Interviewer: The site on ribose 1,5-bisphosphate phosphokinase PhnN mixes hydrophobic and aromatic side chains with charges of both signs, so a binder must bury the former while accommodating the latter.

The target is: MRHAIYFAPPSDDRLSQTASRWLGRDAFRDGALAWAESSALDGEQQMTLTAEPRRYGFHGTLKAPFTLAPGRSEAELIAAFDEFAAEIEPFEVPEIALHQIGPFFALVPRAPSAPLQDLAEQAVRRFEPFRAPLSEIDVARRNPETLTQRQRDYLAAWGYPYVFEEFQFHLTLTGPVPDEMRSIMRETLEAAFAPFIGQPLGISTVALFVEPQGGAPFTVHSLLPLGSASTRKIA

The starting 82-residue minibinder is: MVSNDDIWDLYYRIMFLLFLLKSPNLTEEQRKKIRKEIRKLFSELIEKIRQNDNYHDLFQDIIYMLFKNPLFEELMDVFSDD

Predicted complex (target, then binder):
């Protein structure tokens, strides 16, 4: 069993619903969804080309998946998550864009966002006491020789190489898209996500995700509004 | 078990070709062929990861490698044009 600290929009948010139908899975309910009806892709193409992000659900990583430290309980983690959410004021990323990242497509901030960087760093630091050390096998799977020295140092200290200066917020929409499919995929995503591309993204919630066992899909355990009680009621 | 070496062998082949793209002595046709080969090898790398239950998490890491690996400006550029 692993937990992760992710950004996800509220389950009733239009972006969450659009992205869940796009991925073909609702991580809030751990249920399959019908594919988008207006997709230029057939159902098999969409299933294949979204397989990797579908396993996680629509999300932005703040703290990568981790196993609970010996002597820590899920109840303690949930309590710490509630405190974490209450301590951070909601904010807005001014603009989200659709980007091709190598063979992948994701929604990314148009420009760096200091509050988003701070949110991710606070998640990494706040939940480090709950993280079990990686096994030697888990470390080897990442092949540390391929990492920079800073990434290796972060892998050793934080269990993940892409934290702090190495963090890059993104909301993955596809697995790898073949060269011949990339133009069609871009057109499909621009149409499906048109209401959100070029628009602000509100960061008003944070989510605790659970992988029940290795290889299982992640599901939303808890979604909490950011901020004080009065601020939380706005989300 | 699928060996860690198969995945990383493909990675190092990709990195070698990215290094070759820095050469001022390549013709435009040679550059185009190298770029196409990098895209092909990257697809094979992803497929090897898909076939190995122990490496599902590397999918998330690959997107970071595209952002954060020292050669990745060149790799991003390889995928930026059709």
């Amino acid at each position: 069993m692993r937990h992760a600290i992710y950004f996800a929009p509220p389950s009733d948010d239009r972006l969450s619903q659009t992205a869940s139908r796009w991925l073909g899975r609702d991580a809030f309910r751990d249920g399959a969804l019908a594919w988008a009806e207006s997709s230029a892709l057939d159902g098999e193409q969409q299933m294949t080309l979204t397989a990797e992000p579908r396993r996680y659900g629509f999300h932005g990583t703040l703290k990568a998946p981790f196993t609970l430290a010996p002597g820590r309980s899920e109840a303690e983690l949930i309590a710490a998550f509630d405190e974490f959410a209450a301590e951070i004021e909601p904010f807005e990323v001014p603009e989200i864009a659709l980007h091709q990242i190598g063979p992948f497509f994701a929604l990314v901030p148009r420009a760096p966002s200091a509050p988003l960087q701070d949110l991710a760093e606070q998640a990494v630091r706040r939940f480090e006491p709950f993280r079990a050390p990686l096994s030697e096998i888990d470390v080897a799977r990442r092949n540390p020789e391929t990492l920079t020295q800073r990434q290796r140092d972060y892998l050793a200290a934080w269990g993940y190489p892409y934290v702090f200066e190495e963090f890059q917020f993104h909301l993955t929409l596809t697995g790898p898209v073949p060269d011949e499919m990339r133009s069609i995929m871009r057109e499909t995503l621009e149409a499906a996500f048109a209401p959100f591309i070029g628009q602000p993204l509100g960061i008003s919630t944070v989510a605790l995700f659970v992988e029940p066992q290795g290889g299982a899909p992640f599901t939303v355990h808890s979604l909490l509004p950011l901020g004080s009680a009065s601020t939380r009621k706005i989300a | 078990m699928v060996s860690n070496d198969d995945i990383w062998d493909l990675y190092y082949r990709i990195m070698f070709l990215l290094f070759l793209l820095k050469s001022p002595n390549l013709t435009e046709e040679q550059r185009k062929k190298i770029r196409k080969e990098i895209r092909k090898l990257f697809s094979e790398l992803i497929e090897k990861i898909r076939q190995n239950d122990n490496y599902h998490d590397l999918f998330q890491d690959i997107i970071y490698m595209l952002f954060k690996n020292p050669l990745f400006e060149e790799l991003m550029d390889v995928f930026s044009d059709d």

What is the evidence?

Designer: All structures and binding effects here are computed, not measured. Each variant is compared with the reference, the best design so far.

Interviewer: What about histidine in place of the binder's Arg39, tyrosine in place of Phe59 and leucine in place of Phe79?

Designer: That scores far below the start, with no reliable pose. Originally, Arg39 pairs with target Asp179, Phe59 rests against target Phe104, and Phe79 against target Pro103. No single swap can be blamed.

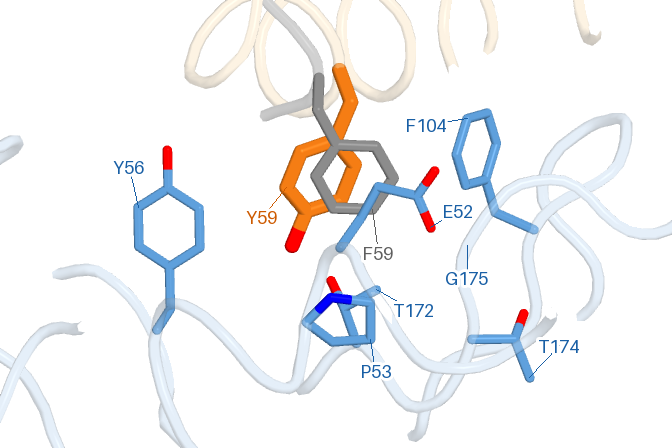
Tyrosine (orange) in place of Phe59 (gray), with target residues in blue, including Glu52, Pro53 and Phe104. Only one of the repeated predictions is pictured each time, with dashes for its possible hydrogen bonds; the discussion ignores those that don't recur across predictions.

Interviewer: And tryptophan in place of Phe42, on the binder's second helix?

Designer: It is expected to reduce affinity. Either ring lies against target Pro103, so the extra bulk finds no new partner, and binder Asp61 loses its hydrogen bond to target Tyr160.

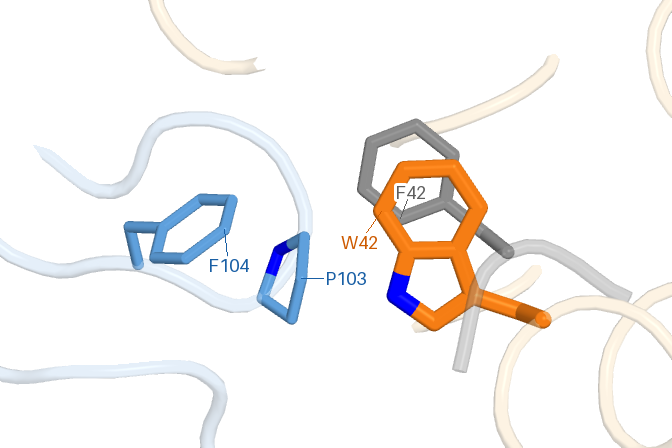
Tryptophan in place of Phe42, with target Pro103 and Phe104.

Interviewer: Tyrosine in place of Phe72, on the fourth helix?

Designer: This scores above the start and becomes the reference. Phenylalanine has no lasting contact, whereas tyrosine hydrogen-bonds to target His99 and leans on Ile101. The hydroxyl probably anchors the ring against this strand.

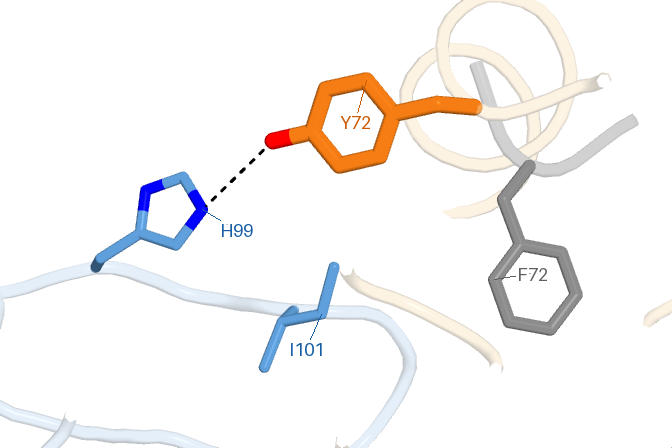
Tyrosine in place of Phe72, with target His99 and Ile101.

Interviewer: How does glutamate in place of the binder's Asp81 fare?

Designer: It scores level with the reference and is dropped. A glancing contact with target Arg182 becomes a hydrogen bond from the binder's backbone, apparently worth little at this loose end.

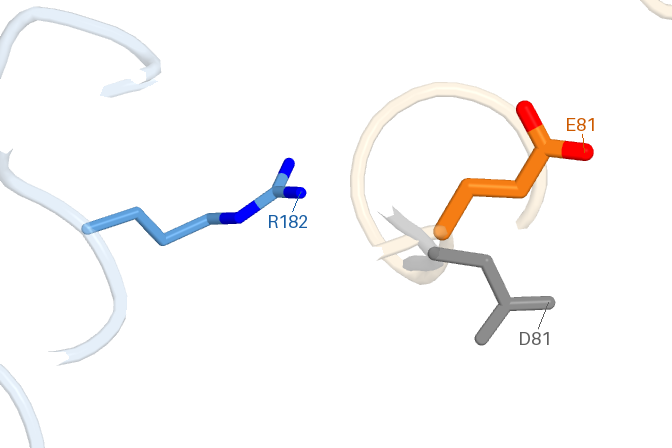
Glutamate in place of Asp81, with target Arg182.

Interviewer: Lysine in place of Met65, on the third helix?

Designer: That is expected to enhance affinity, and it is carried forward. Methionine only grazes target Thr146 and Tyr162, while lysine hydrogen-bonds to Thr146's side chain and backbone. A long donor seems to suit these polar groups.

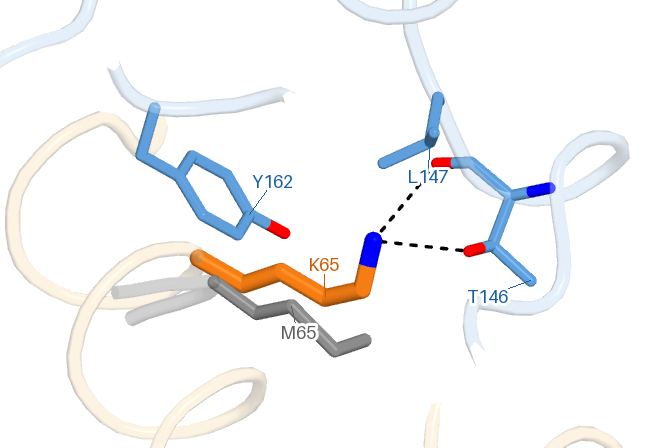
Lysine in place of Met65, with target Thr146, Leu147 and Tyr162.

Interviewer: Suppose the binder takes lysine in place of Arg50, glutamate in place of Asp57 and histidine in place of Tyr64?

Designer: The variant scores above the reference and replaces it. Position 50 gives up a salt bridge to target Glu52, which binder His56 now hydrogen-bonds. The longer Glu57 settles against target Arg142. His64 keeps tyrosine's packing on target Tyr162 and His170 but loses its backbone bond to target Gln168. The contacts don't clearly explain the gain, and credit belongs to the set.

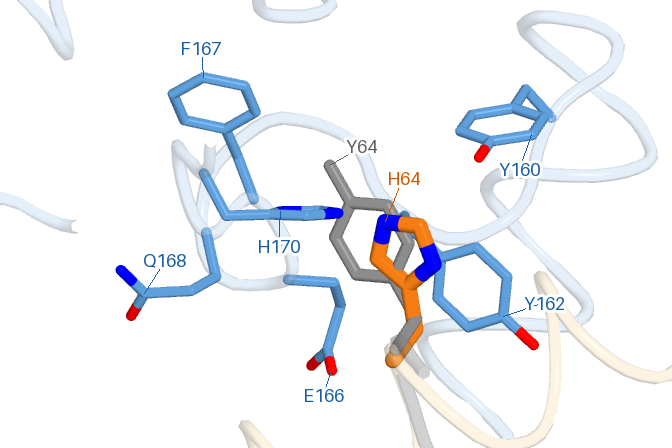
Histidine in place of Tyr64, with target Tyr162, Gln168 and His170.

Interviewer: Then glutamate in place of that Lys50?

Designer: Affinity is expected to fall. Both merely brush target Pro176, so direct contacts say little. Repulsion from target Glu52, the original arginine's partner, is one possibility.

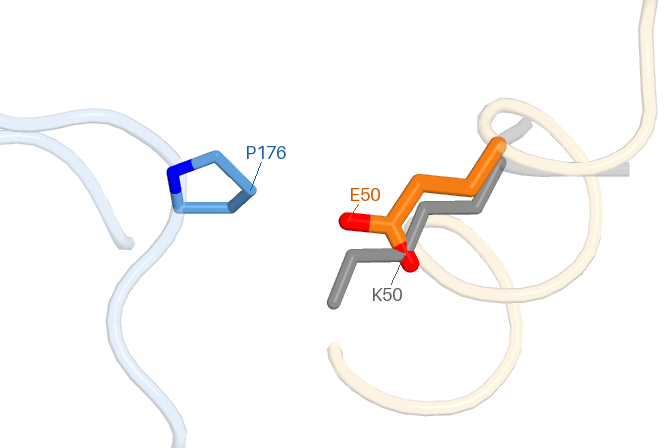
Glutamate in place of Lys50, with target Pro176.

Interviewer: On the third helix, what of glutamate in place of Gln60, leucine in place of Asp61 and arginine in place of Lys68?

Designer: Together they score below the reference. Glu60 gains a salt bridge to target Arg142, but Leu61 forfeits that same pairing and a hydrogen bond to target Tyr162. Arg68 pairs with target Glu166 yet approaches the like-charged Arg150. Either cost might outweigh the gains.

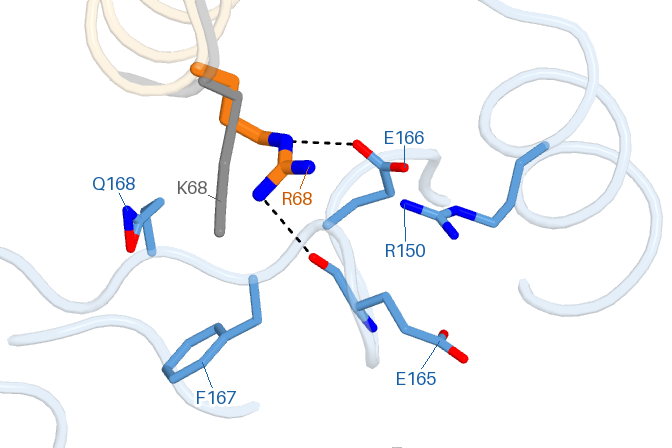
Arginine in place of Lys68, with target Arg150, Glu165 and Glu166.

Interviewer: Tryptophan in place of the binder's Phe67?

Designer: It is expected to reduce affinity sharply. Tryptophan keeps the packing against target His99, Ile101, Val108, Gln168 and His170, even adding a hydrogen bond to Gln168. However, binder Tyr72 loses target Ile101, and binder Lys68 loses its bond to the backbone of target Phe167. The larger ring may crowd its neighbours.

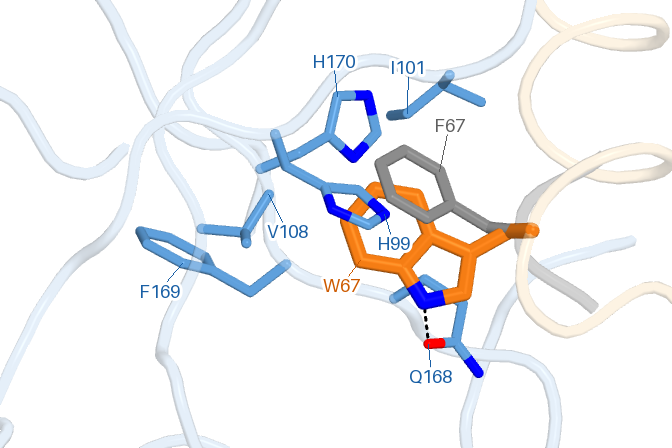
Tryptophan in place of Phe67, with target His99, Ile101, Val108, Gln168 and His170.

Interviewer: What if the binder has leucine in place of Asn4, lysine in place of Gln51 and aspartate in place of His56?

Designer: That combination scores below the reference. Leu4 cannot keep the hydrogen bond to target Asn143, and position 51 has no persistent contact either way. Asp56 forms a salt bridge to target Arg55, but histidine both packs and hydrogen-bonds with Arg55 and Glu52. The individual effects can't be separated.

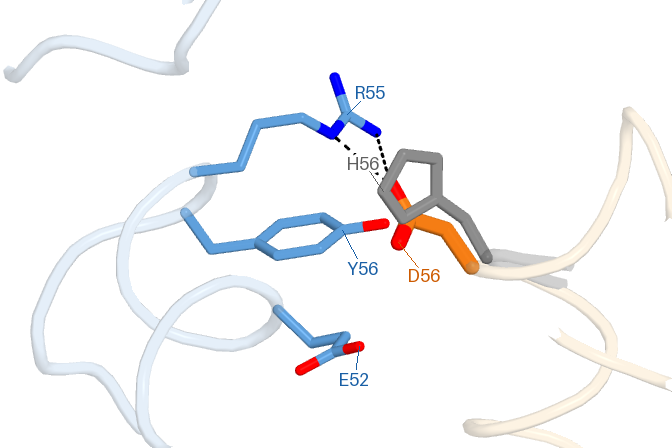
Aspartate in place of His56, with target Glu52, Arg55 and Tyr56.

Interviewer: And glutamate in place of Asp81, now on this reference?

Designer: Predicted affinity is essentially unchanged, so aspartate stays. It skims target Ser183 and Arg186, while glutamate again bonds through its backbone to target Arg182, which needs no particular side chain.

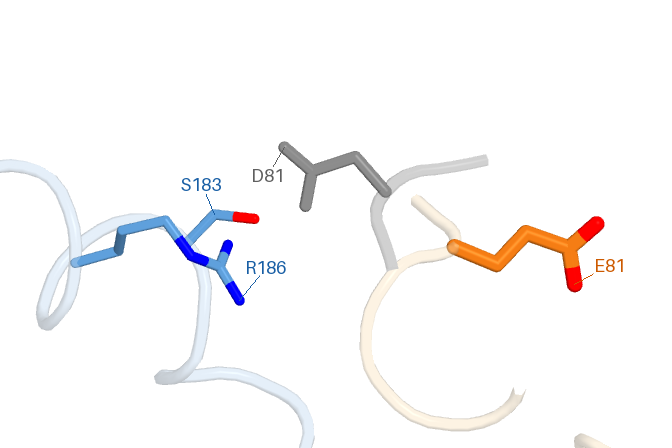
Glutamate in place of Asp81, with target Ser183 and Arg186.

Interviewer: Leucine in place of the binder's Ile62?

Designer: The two score about the same, and isoleucine remains. Leucine meets target Phe104 more fully, but these similarly hydrophobic isomers seem interchangeable here.

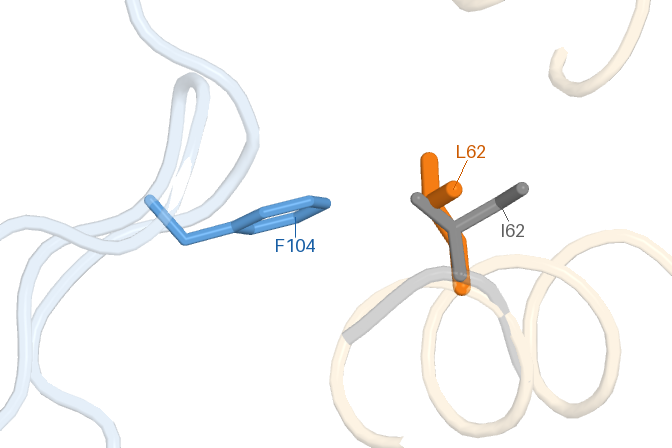
Leucine in place of Ile62, with target Phe104.

Interviewer: How about tyrosine in place of the binder's Glu57, isoleucine in place of Gln60 and glutamate in place of Leu75?

Designer: A large drop in affinity is expected, and no dependable pose emerges. In the reference, Glu57 lies against target Arg142, Gln60 hydrogen-bonds to Arg142 and Tyr160, and Leu75 grazes target Ile101. Losing polar partners or putting charge beside a hydrophobic patch could each hurt.

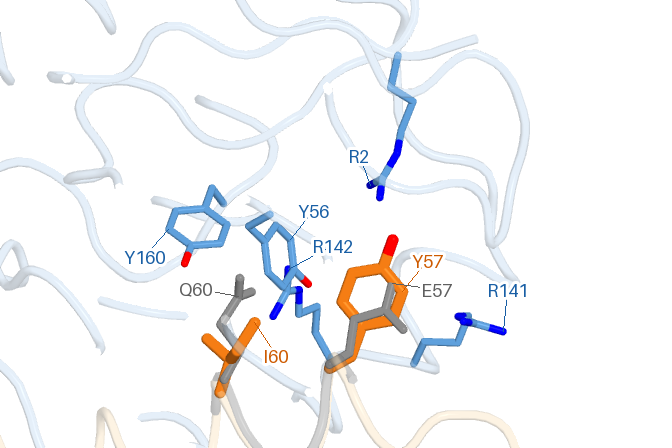
Isoleucine in place of Gln60 and tyrosine in place of Glu57, laid onto the reference pose, with target Arg142 and Tyr160.

Interviewer: Tyrosine in place of the binder's Asn54, lysine in place of Gln60 and glutamine in place of Asp61?

Designer: This scores far below the reference, again without a trustworthy pose. Asn54 normally bonds to the backbone of target Arg141. The other swaps add a positive charge and remove a negative one beside target Arg142, plausibly a poor match, though none is isolated.

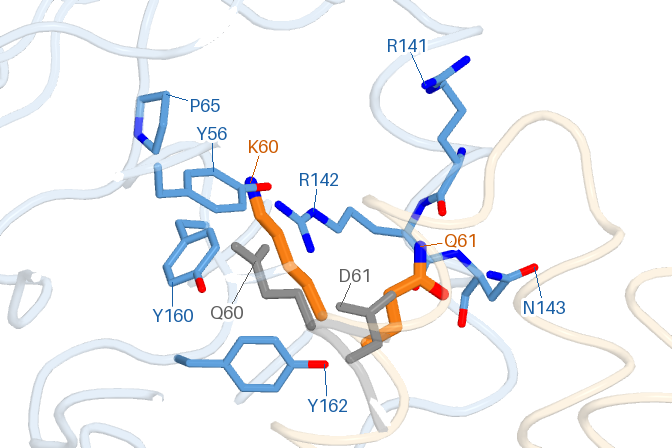
Glutamine in place of Asp61 and lysine in place of Gln60, laid onto the reference pose, with target Arg142, Tyr160 and Tyr162.

Interviewer: Threonine in place of the binder's His64?

Designer: It is expected to reduce affinity greatly. Histidine touches target Tyr162 and His170, while threonine reaches only Tyr162. Since the original tyrosine also spans both, a flat ring probably matters.

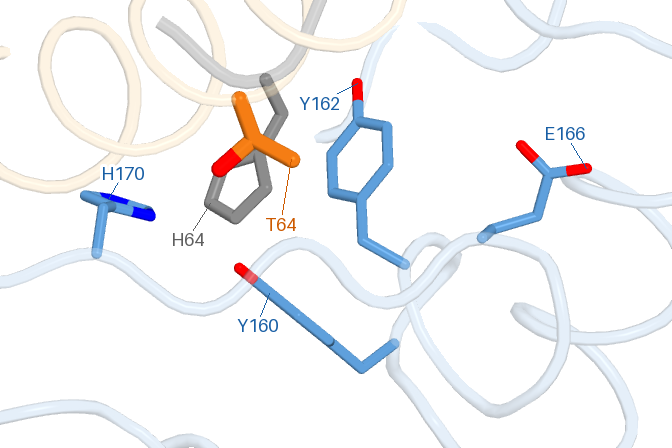
Threonine in place of His64, with target Tyr162 and His170.

Interviewer: Glutamine in place of Leu58, on the third helix?

Designer: The variant scores below the reference. Only a faint contact with target Asn143 disappears directly, but binder Asn54 and Glu57 also lose contacts with target Arg141 and Arg142, respectively. Leucine may help position this stretch.

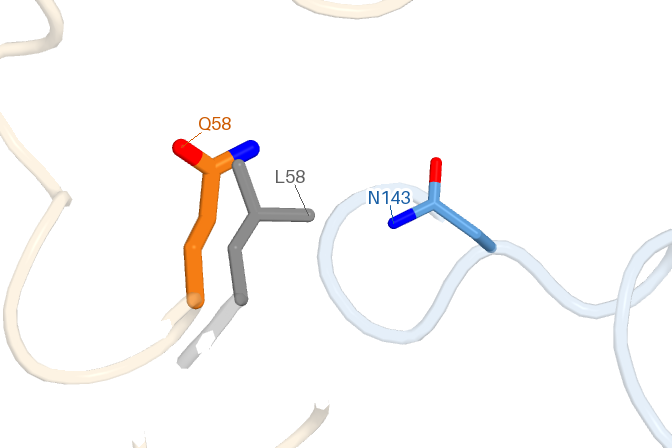
Glutamine in place of Leu58, with target Asn143.

Interviewer: Serine in place of the binder's Asp61?

Designer: That scores far below the reference. Aspartate forms a salt bridge with target Arg142 and a hydrogen bond with Tyr162; short, neutral serine keeps neither. The carboxylate looks important, consistent with the losses in variants carrying leucine or glutamine here.

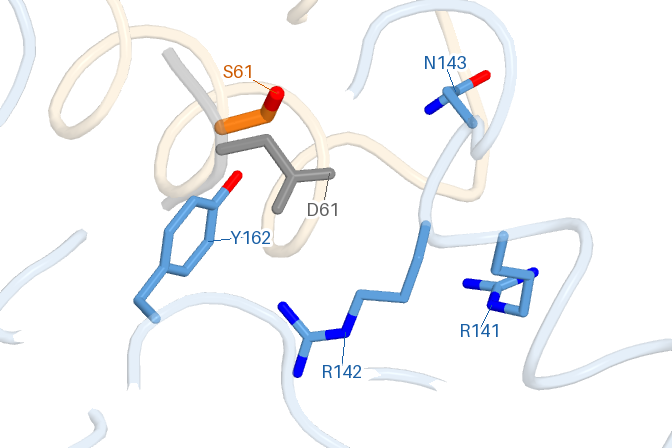
Serine in place of Asp61, with target Arg142 and Tyr162.

Interviewer: Which design comes out best?

Designer: The one carrying Lys50, Glu57, His64, Lys65 and Tyr72. It scores far above the start, with a confidently predicted interface.

Its sequence is: MVSNDDIWDLYYRIMFLLFLLKSPNLTEEQRKKIRKEIRKLFSELIEKIKQNDNYHELFQDIIHKLFKNPLYEELMDVFSDD

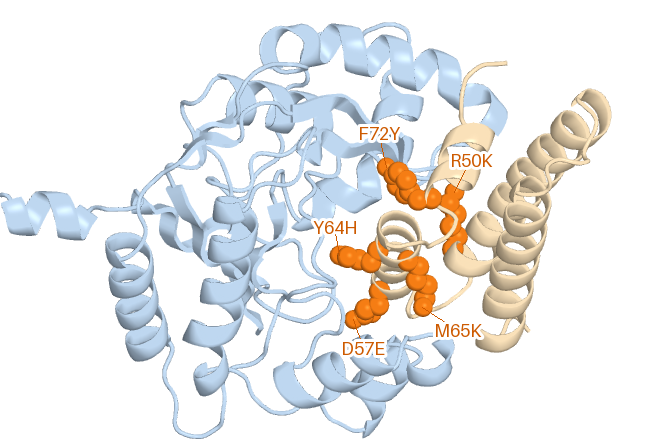
The final complex, with the target pale blue, the binder pale orange and side chains that differ from the start as orange spheres.

Interviewer: What does this target want from a binder?

Designer: The predictions favor a third helix that matches both kinds of surface. Binder Phe59, Ile63, Leu66 and Phe67 cover the hydrophobic patch around target Ile101 and Phe104. Around it, the predictions favor aspartate at binder position 61 for target Arg142, a ring at 64 against target Tyr162 and His170, lysine at 65 for target Thr146, and tyrosine at 72 for target His99. They argue against tryptophan at binder positions 42 and 67, glutamate at 50, glutamine at 58, and small polar residues at 61 or 64. An extra contact alone does not guarantee better predicted affinity.